Side-chain swaps in a nanobody against a protein tyrosine phosphatase

The target is a protein tyrosine phosphatase from Eubacteriales: MTGYWDIHNHILPGVDDGSGCMRETMEMLEEEYRQGVRHIVFTPHYRRGMFAIPREEIQTVYARVCEMAADRFPEMEFYLGCEYYIHSDASVERLRGNPKYYMAGSRTVLMEFAYEASYAWIMQTVSEVRQMGLQPVVAHAERYECLYKGRDRVAELKTQGAYIQINCESILGKCGRKAKHFCMKLLKEDQIDLMASDAHDTEYRIVNIREAAELISRKFGQEKVETIFIHIPKKIILT

The starting nanobody, numbered sequentially along its chain: EVQLVESGGGLVQAGGSLRLSCVASGIIIDDSYLAWYRQPPGNERDWVATIFDDFIMYADSVKGRFTVSRDNAKNTLYLQMNSLEPEDTATYYCWDALHKIWGQGTLVTVSS

Predicted starting complex, target first:
Amino acid sequence: MTGYWDIHNHILPGVDDGSGCMRETMEMLEEEYRQGVRHIVFTPHYRRGMFAIPREEIQTVYARVCEMAADRFPEMEFYLGCEYYIHSDASVERLRGNPKYYMAGSRTVLMEFAYEASYAWIMQTVSEVRQMGLQPVVAHAERYECLYKGRDRVAELKTQGAYIQINCESILGKCGRKAKHFCMKLLKEDQIDLMASDAHDTEYRIVNIREAAELISRKFGQEKVETIFIHIPKKIILT
Amino acid sequence: EVQLVESGGGLVQAGGSLRLSCVASGIIIDDSYLAWYRQPPGNERDWVATIFDDFIMYADSVKGRFTVSRDNAKNTLYLQMNSLEPEDTATYYCWDALHKIWGQGTLVTVSS
């Protein structure tokens, strides 16, 4: 099957802890294409104090990748997004009226927190971002320690208007049995909106969309695959 | 074994120049995106410049004053810093994006 979206990855070269060269970027794009991905939202980190190349310069890198990729992947569509790190009230406020931090031309924000962030902080942030008229997406929800506590914290975030994204590597067992079990539980409870590669390289944290989609198809059916990998991504990026 | 080592930092007066070096060992930097970052005292680490192939980007605060370059034969990344200002005072780090390693940093102090 083709037409998958990958809405969370680190394929742009040299701008964060993902791809480190143009060759690696092209190899990752070829793997995405081979696996049936046809829509890629590049989401380099934006995190003051670590990866904070100005978004204008990120646009330049993005344009060079698109130029090099155009003839090689004729059915691939590219978008520029951001994995936006939330660490303070100032970082939340910076999102107000600043579309350069949003996912492509949408009002969607892919939000990353510290692994040890409190549940109260995550919930407060979701609420504040919603009040700005934005659509929050909680990136790789299975990484936040606080979401493993209590029975219904992910459901509560969804009730506040967050979309929940998990990494394909987690459902495939690459991040340990605890993370896999948590993700499978959330899928069974219909609490997962999005899955993405979060790919960083060609060796360790790889593009793995097809393997994840096949697992979801076997466990939950093809309709779930289409919802998570096609319909919801299209809704939050294009509408 | 695998490391980046910065050198060339020190105390300099405003308007002066310094040249920083970042020597790689245990890896070959030829294909890497390489960058300089700096961390002013008591502040967050900021991006300074990136180089790969013939493509170079600079932070606005250093454009026209700093020049990044590389010598693949010596496995070394350079930062030429001219017209230094007190706000350039920081620990300067090199970063190899392909191999995912930071140097340990070299301190530059610009006195007024």

Every structure and outcome here is a computational prediction, with no assay behind it.

Design 1. We swap the binder's threonine 50 to tryptophan, in CDR2, and the predicted effect is strongly negative. Thr50 only grazes the target's Ile53, and with tryptophan the complex cannot be placed reliably. There is probably no room for so large a ring, and the starting sequence remains the parent.

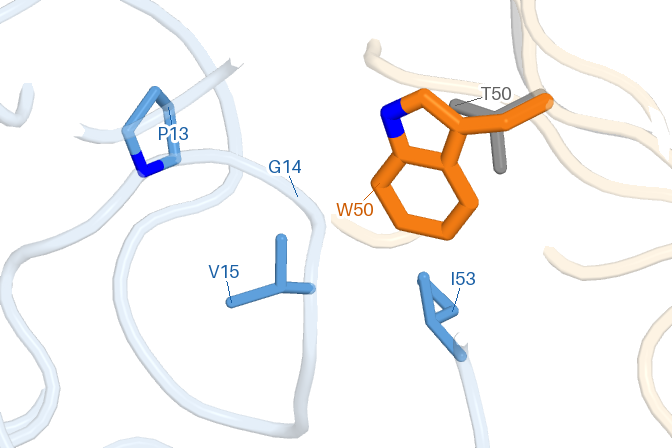
Threonine 50 to tryptophan beside Pro13, Gly14, Val15 and Ile53, with the old side chain gray, the new one orange and target residues blue. Dashes in these pictures mark polar contacts in a single prediction; the description keeps to bonds found in a majority of the models.

Design 2. Changing tyrosine 33 to phenylalanine, in CDR1, is predicted to be highly beneficial. Both rings rest against the target's Pro13, Gly14, Gly20 and Cys21, and both residues make a backbone-to-backbone hydrogen bond with Gly20, so the contacts don't explain the gain. Perhaps this largely nonpolar loop surface offers the hydroxyl no good partner. This design becomes the parent.

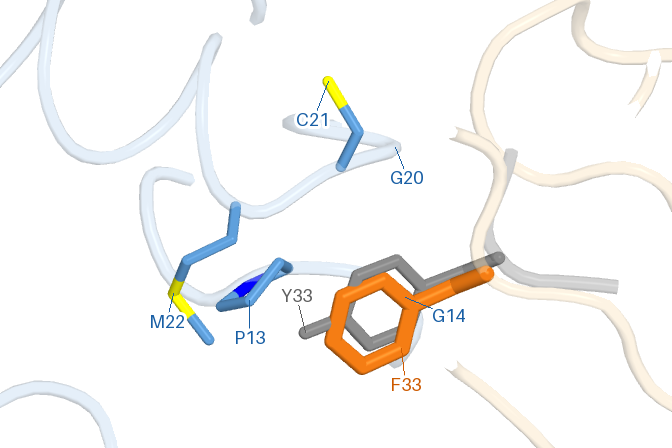
Tyrosine 33 to phenylalanine, with the target's Pro13, Gly14, Gly20, Cys21 and Met22.

Design 3. Together, aspartate 31 to glutamine, phenylalanine 55 to tyrosine and lysine 100 to arginine badly underperform the parent in silico. In CDR3, Arg100 keeps lysine's hydrogen bond to the target's Gly18 backbone, adds bonds to the backbones of Asp17 and His200, and forms a salt bridge with Glu24. However, Gln31 gives up a faint contact with the target's Arg23, position 55 shifts from Val61 to Thr60, and the binder's Trp95 leaves the target's Phe51. We cannot single out a culprit, and keep none of the swaps.

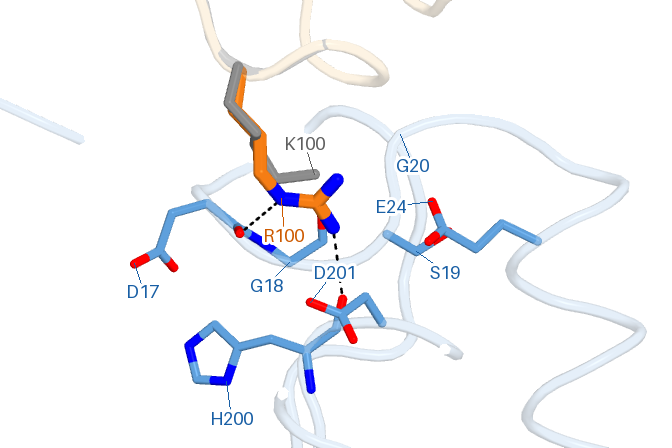
Lysine 100 to arginine, with target residues including Asp17, Gly18, Glu24 and His200.

Design 4. Next is leucine 98 to phenylalanine, in CDR3, which is computed to be unfavorable. The ring retains leucine's contacts with the target's Gly20 and Cys21 and also reaches Glu24. Elsewhere, the binder's Glu44 loses its salt bridge with the target's Arg48, and Trp95 again parts from Phe51. The bulkier residue may shift how the nanobody sits, so leucine stays.

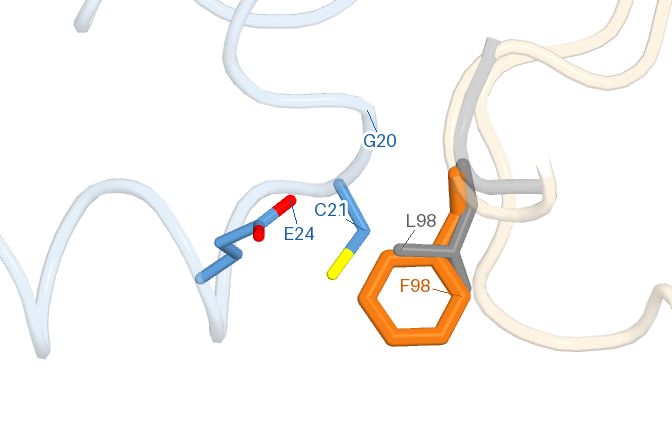
Leucine 98 to phenylalanine, with the target's Gly20, Cys21 and Glu24.

Design 5. For aspartate 31 to phenylalanine, phenylalanine 33 to tryptophan and leucine 98 to threonine, the predicted effect is sharply negative. In the parent, all three positions meet the target's Gly20 and Cys21; now no dependable binding mode emerges. Reshaping so much of one patch may spoil the fit, and the parent is unchanged.

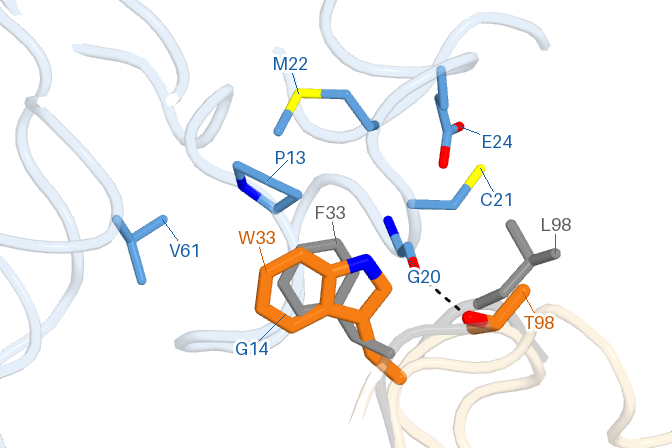
Phenylalanine 33 to tryptophan and leucine 98 to threonine, with target residues including Pro13, Gly14, Gly20 and Cys21.

Design 6. The combination of aspartate 54 to methionine, phenylalanine 55 to tyrosine and leucine 98 to isoleucine is predicted to be strongly deleterious. Met54 loses aspartate's light contact with the target's Arg64, while Tyr55 leaves Val61 to hydrogen-bond with that arginine. Ile98 touches the same residues as leucine. Further off, the binder's Phe52 trades the target's Met22 for Val61, Phe33 loses its packing against Gly20, and Lys63 loses a salt bridge with Glu57. These scattered losses may outweigh the new bond, and we drop all three swaps.

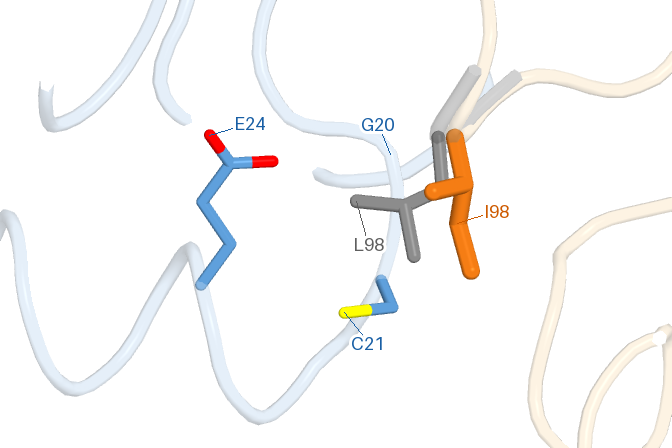
Leucine 98 to isoleucine, with the target's Gly20, Cys21 and Glu24.

Design 7. Swapping phenylalanine 55 to leucine, in CDR2, outperforms the parent in silico. Phenylalanine lies against the target's Val61, whereas leucine touches both Val61 and Arg64. A smaller, branched hydrophobe may settle better on this helix, even though the binder's Glu44 and Ala97 lose packing against the target's Arg48 and Gly14, respectively. The new parent carries Phe33 and Leu55.

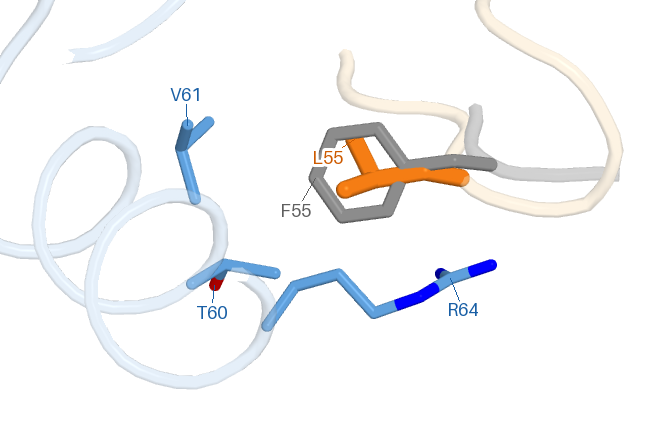
Phenylalanine 55 to leucine, with the target's Thr60, Val61 and Arg64.

Design 8. Phenylalanine 33 to lysine is computed to be very unfavorable. The parent's ring covers the target's Pro13, Gly14, Gly20, Cys21 and Met22, but with lysine the predicted arrangement becomes uncertain. Burying a charge on this surface is probably costly, and we retain phenylalanine.

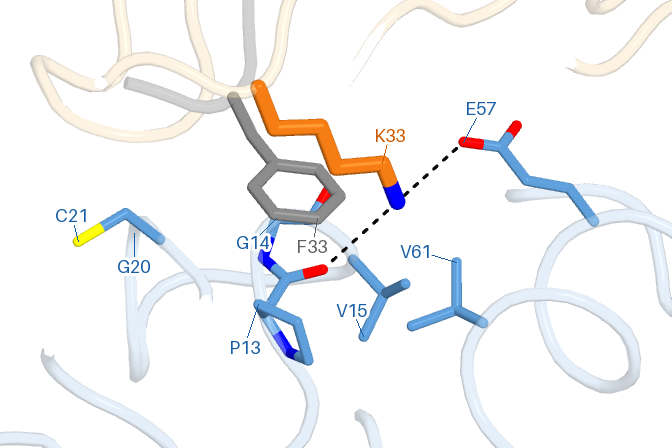
Phenylalanine 33 to lysine, with target residues including Pro13, Gly14, Gly20 and Cys21.

Design 9. Here we make phenylalanine 52 to valine, aspartate 54 to glutamine and tryptophan 95 to phenylalanine, and the design underperforms in silico by a wide margin. Val52 no longer reaches the target's Met22, Gln54 gives up the parent's salt bridge with Arg64, and Phe95 leaves Phe51 and merely brushes Asp16. The binder's Phe33, Leu55 and Trp102 also lose contacts. Each swap removes an interaction, so any could contribute, and none is kept.

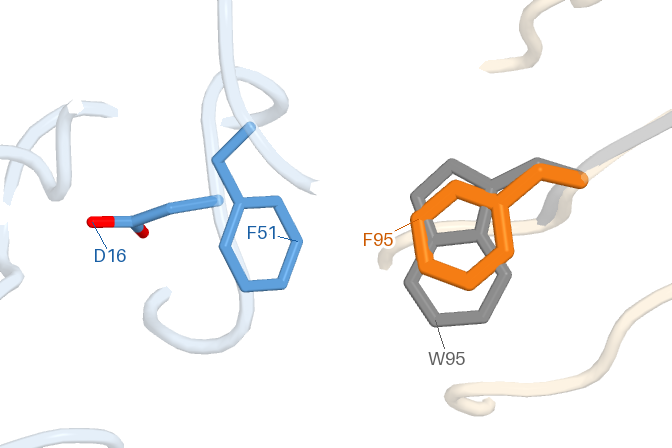
Tryptophan 95 to phenylalanine, with the target's Asp16 and Phe51.

Design 10. With threonine 50 to serine, the predicted effect is negative. Threonine lightly touches the target's Gly14 and Ile53, while serine holds no consistent contact. The binder's Phe33 also loses the target's Cys21 and Met22, and Leu55 loses Val61. Since tryptophan fares poorly here too, threonine may be about the right size to support its neighbors, and it stays.

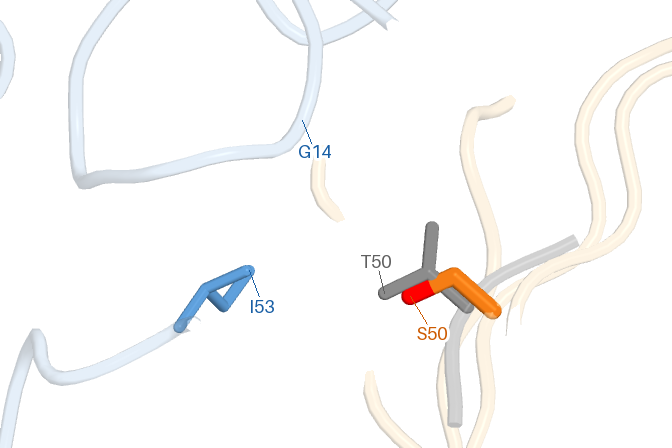
Threonine 50 to serine, with the target's Gly14 and Ile53.

Design 11. In CDR1, serine 32 to lysine is predicted to be severely deleterious. Serine just skims the target's Gly20, but lysine brings a positive charge near the target's Arg23. Repulsion is a plausible cause, and it comes with the binder's Phe33 leaving Met22 and Leu55 leaving both Val61 and Arg64. The parent stands.

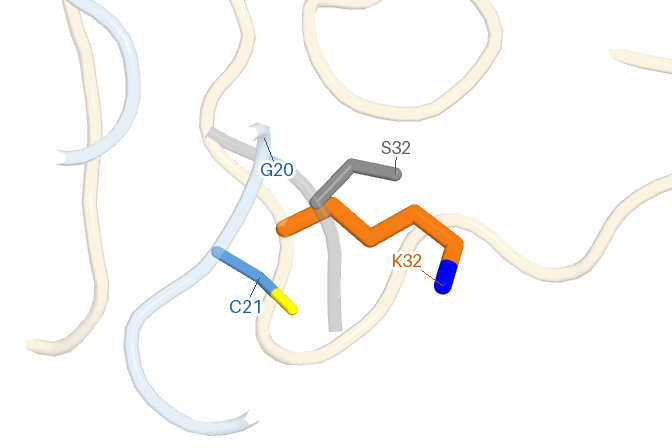
Serine 32 to lysine, with the target's Gly20 and Cys21.

Design 12. Taking phenylalanine 33 to methionine is computed to be highly unfavorable. Methionine preserves the backbone hydrogen bond and most of the ring's contacts, missing only the target's Met22. Despite gains at the binder's Glu44 and Met57, Leu55 comes off the target's Val61, and both Trp95 and Trp102 come off Phe51. A flexible chain may anchor the nanobody less well than a flat ring, so we discard it.

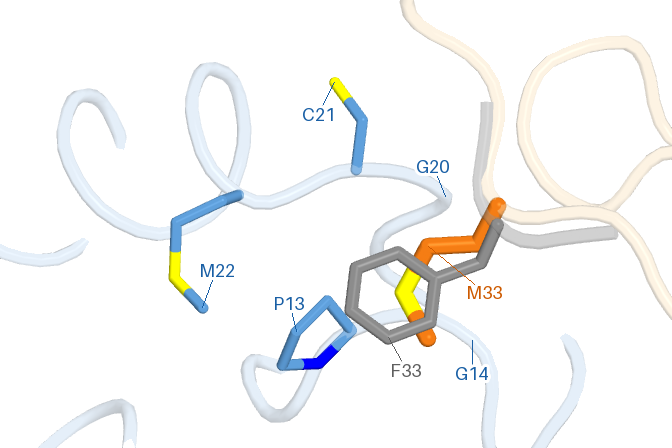
Phenylalanine 33 to methionine, with the target's Pro13, Gly14, Gly20, Cys21 and Met22.

Design 13. Phenylalanine 33 to tryptophan, this time alone, greatly underperforms the parent in silico. Tryptophan adds a hydrogen bond to the target's Gly14 backbone and reaches Val61, but no longer lies against Gly20, Cys21 or Met22. The binder's Leu55 loses Val61, and Trp95 loses Phe51. The larger ring seems to sit differently and unsettle other contacts, and Phe33 remains.

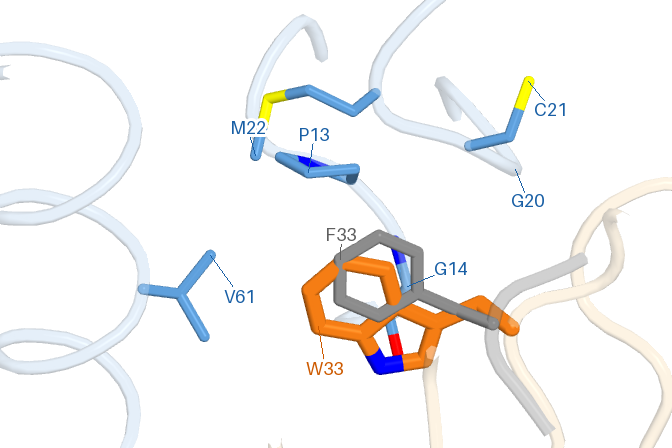
Phenylalanine 33 to tryptophan, with the target's Pro13, Gly14, Gly20, Cys21, Met22 and Val61.

Design 14. Together, isoleucine 28 to leucine, phenylalanine 52 to tyrosine and methionine 57 to leucine are predicted to be beneficial. Position 28, in CDR1, has no lasting target contact either way. In CDR2, Tyr52 keeps its contact with the target's Met22, adds Cys21 and hydrogen-bonds to the Met22 backbone. Position 57 moves from the target's Glu57 and Val61 to Thr60, while the binder's Glu44 regains Arg48 and Leu55 loses Val61. The new hydrogen bond is an appealing explanation, but no swap is tested alone. All three pass into the parent.

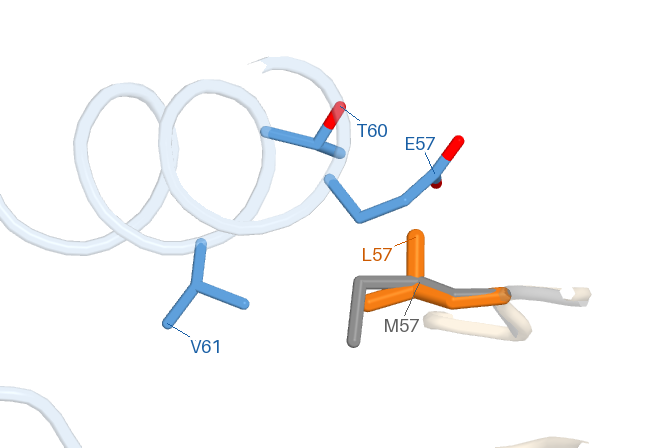
Methionine 57 to leucine, with the target's Glu57, Thr60 and Val61.

Design 15. The swap of leucine 98 to histidine is predicted to be neutral. Histidine keeps the contacts with the target's Gly20 and Cys21 and adds a hydrogen bond to Glu24. Meanwhile, the binder's Tyr52 loses Cys21 and its bond to the Met22 backbone. Gain and loss may cancel, and the parent keeps leucine.

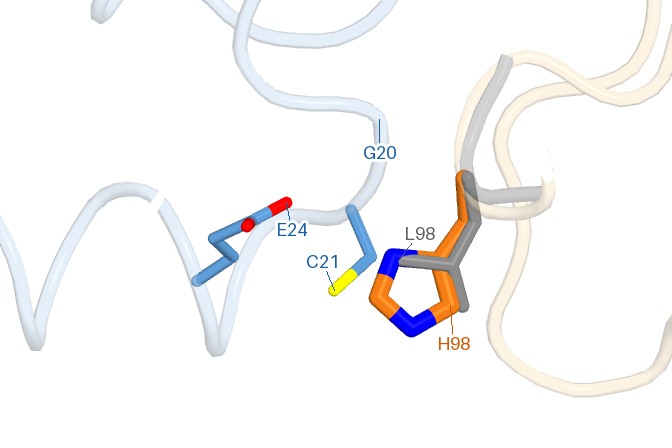
Leucine 98 to histidine, with the target's Gly20, Cys21 and Glu24.

Design 16. Combining aspartate 54 to arginine, leucine 57 to tryptophan and alanine 97 to glutamine has a large negative predicted effect. Trp57 spreads across the target's Val15, Ile53, Glu57 and Val61, and Gln97 hydrogen-bonds to the backbones of Asp16, Gly18 and Ser19. But reversing the charge at position 54 removes the salt bridge with the target's Arg64. The framework contacts also rearrange, with the binder's Glu44 leaving the target's Arg48 and Gly49 for Arg47. The added contacts may come at the expense of the overall fit, and we keep the parent.

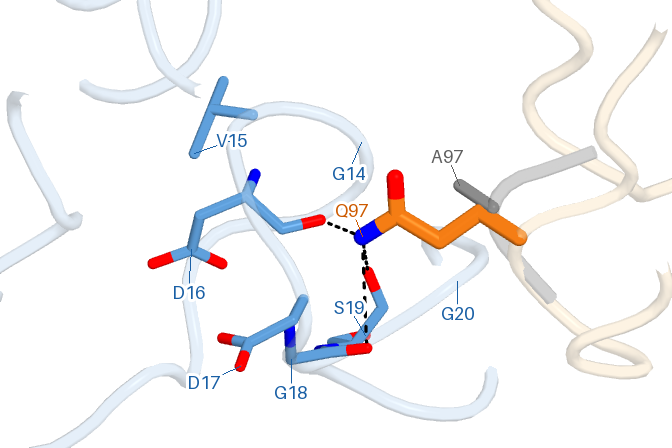
Alanine 97 to glutamine, with the target loop from Gly14 to Gly20.

Design 17. Aspartate 31 to glutamine, phenylalanine 33 to tyrosine and leucine 98 to isoleucine are together computed to be unfavorable. Gln31 cannot keep aspartate's salt bridge with the target's Arg23. Tyr33 retains the backbone bond with Gly20 but loses its packing there, and Ile98 matches leucine's contacts. The result fits the earlier preference for Phe33, though the lost charge may also matter, and the swaps are not kept.

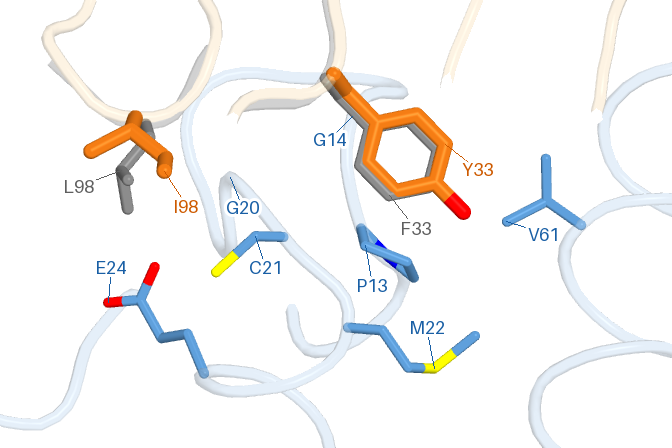
Phenylalanine 33 to tyrosine and leucine 98 to isoleucine, with target residues including Pro13, Gly14, Gly20 and Cys21.

The best overall is design 14, which carries Leu28, Phe33, Tyr52, Leu55 and Leu57. It far outperforms the starting nanobody in silico, and its interface is predicted with confidence.

Its sequence: EVQLVESGGGLVQAGGSLRLSCVASGILIDDSFLAWYRQPPGNERDWVATIYDDLILYADSVKGRFTVSRDNAKNTLYLQMNSLEPEDTATYYCWDALHKIWGQGTLVTVSS

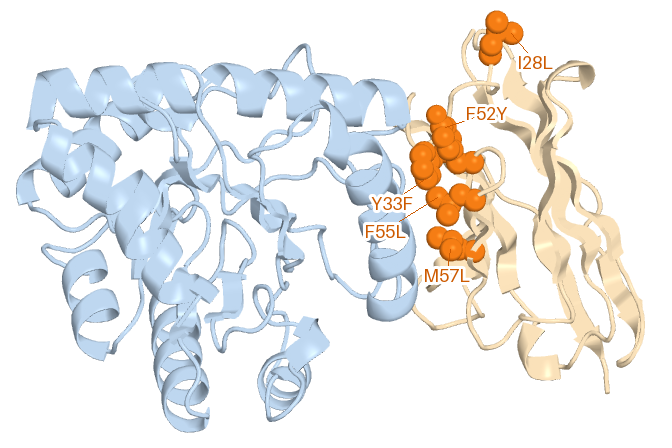
The final complex, with the target pale blue, the binder pale orange and the side chains that differ from the start as orange spheres.

So what does this target want from a binder? Above all, the predictions favor phenylalanine at position 33, lying on the target's Pro13, Gly14, Gly20 and Cys21; tyrosine, tryptophan, methionine and lysine all fare much worse as single alternatives. They also favor threonine at 50, leucine over phenylalanine at 55, and leucine or histidine at 98. Tyr52, bonding to the target's Met22 backbone, and Leu57, against Thr60, are supported only as part of a combination.

Around this core, the best model pairs the binder's Asp31, Asp54 and Lys63 with the target's Arg23, Arg64 and Glu57, respectively, and Lys100 with the Gly18 backbone. The binder's Trp95 and Trp102 rest on the target's Phe51, Trp47 on Ile53, Pro54 and Glu57, and Glu44 on Arg48 and Gly49. These contacts look worth preserving, though none is tested on its own.

The predictions argue against a positive charge at binder positions 32 or 33, against tryptophan at 50 and against phenylalanine at 98. They also caution against chasing extra hydrogen bonds when those come with the loss of packing elsewhere.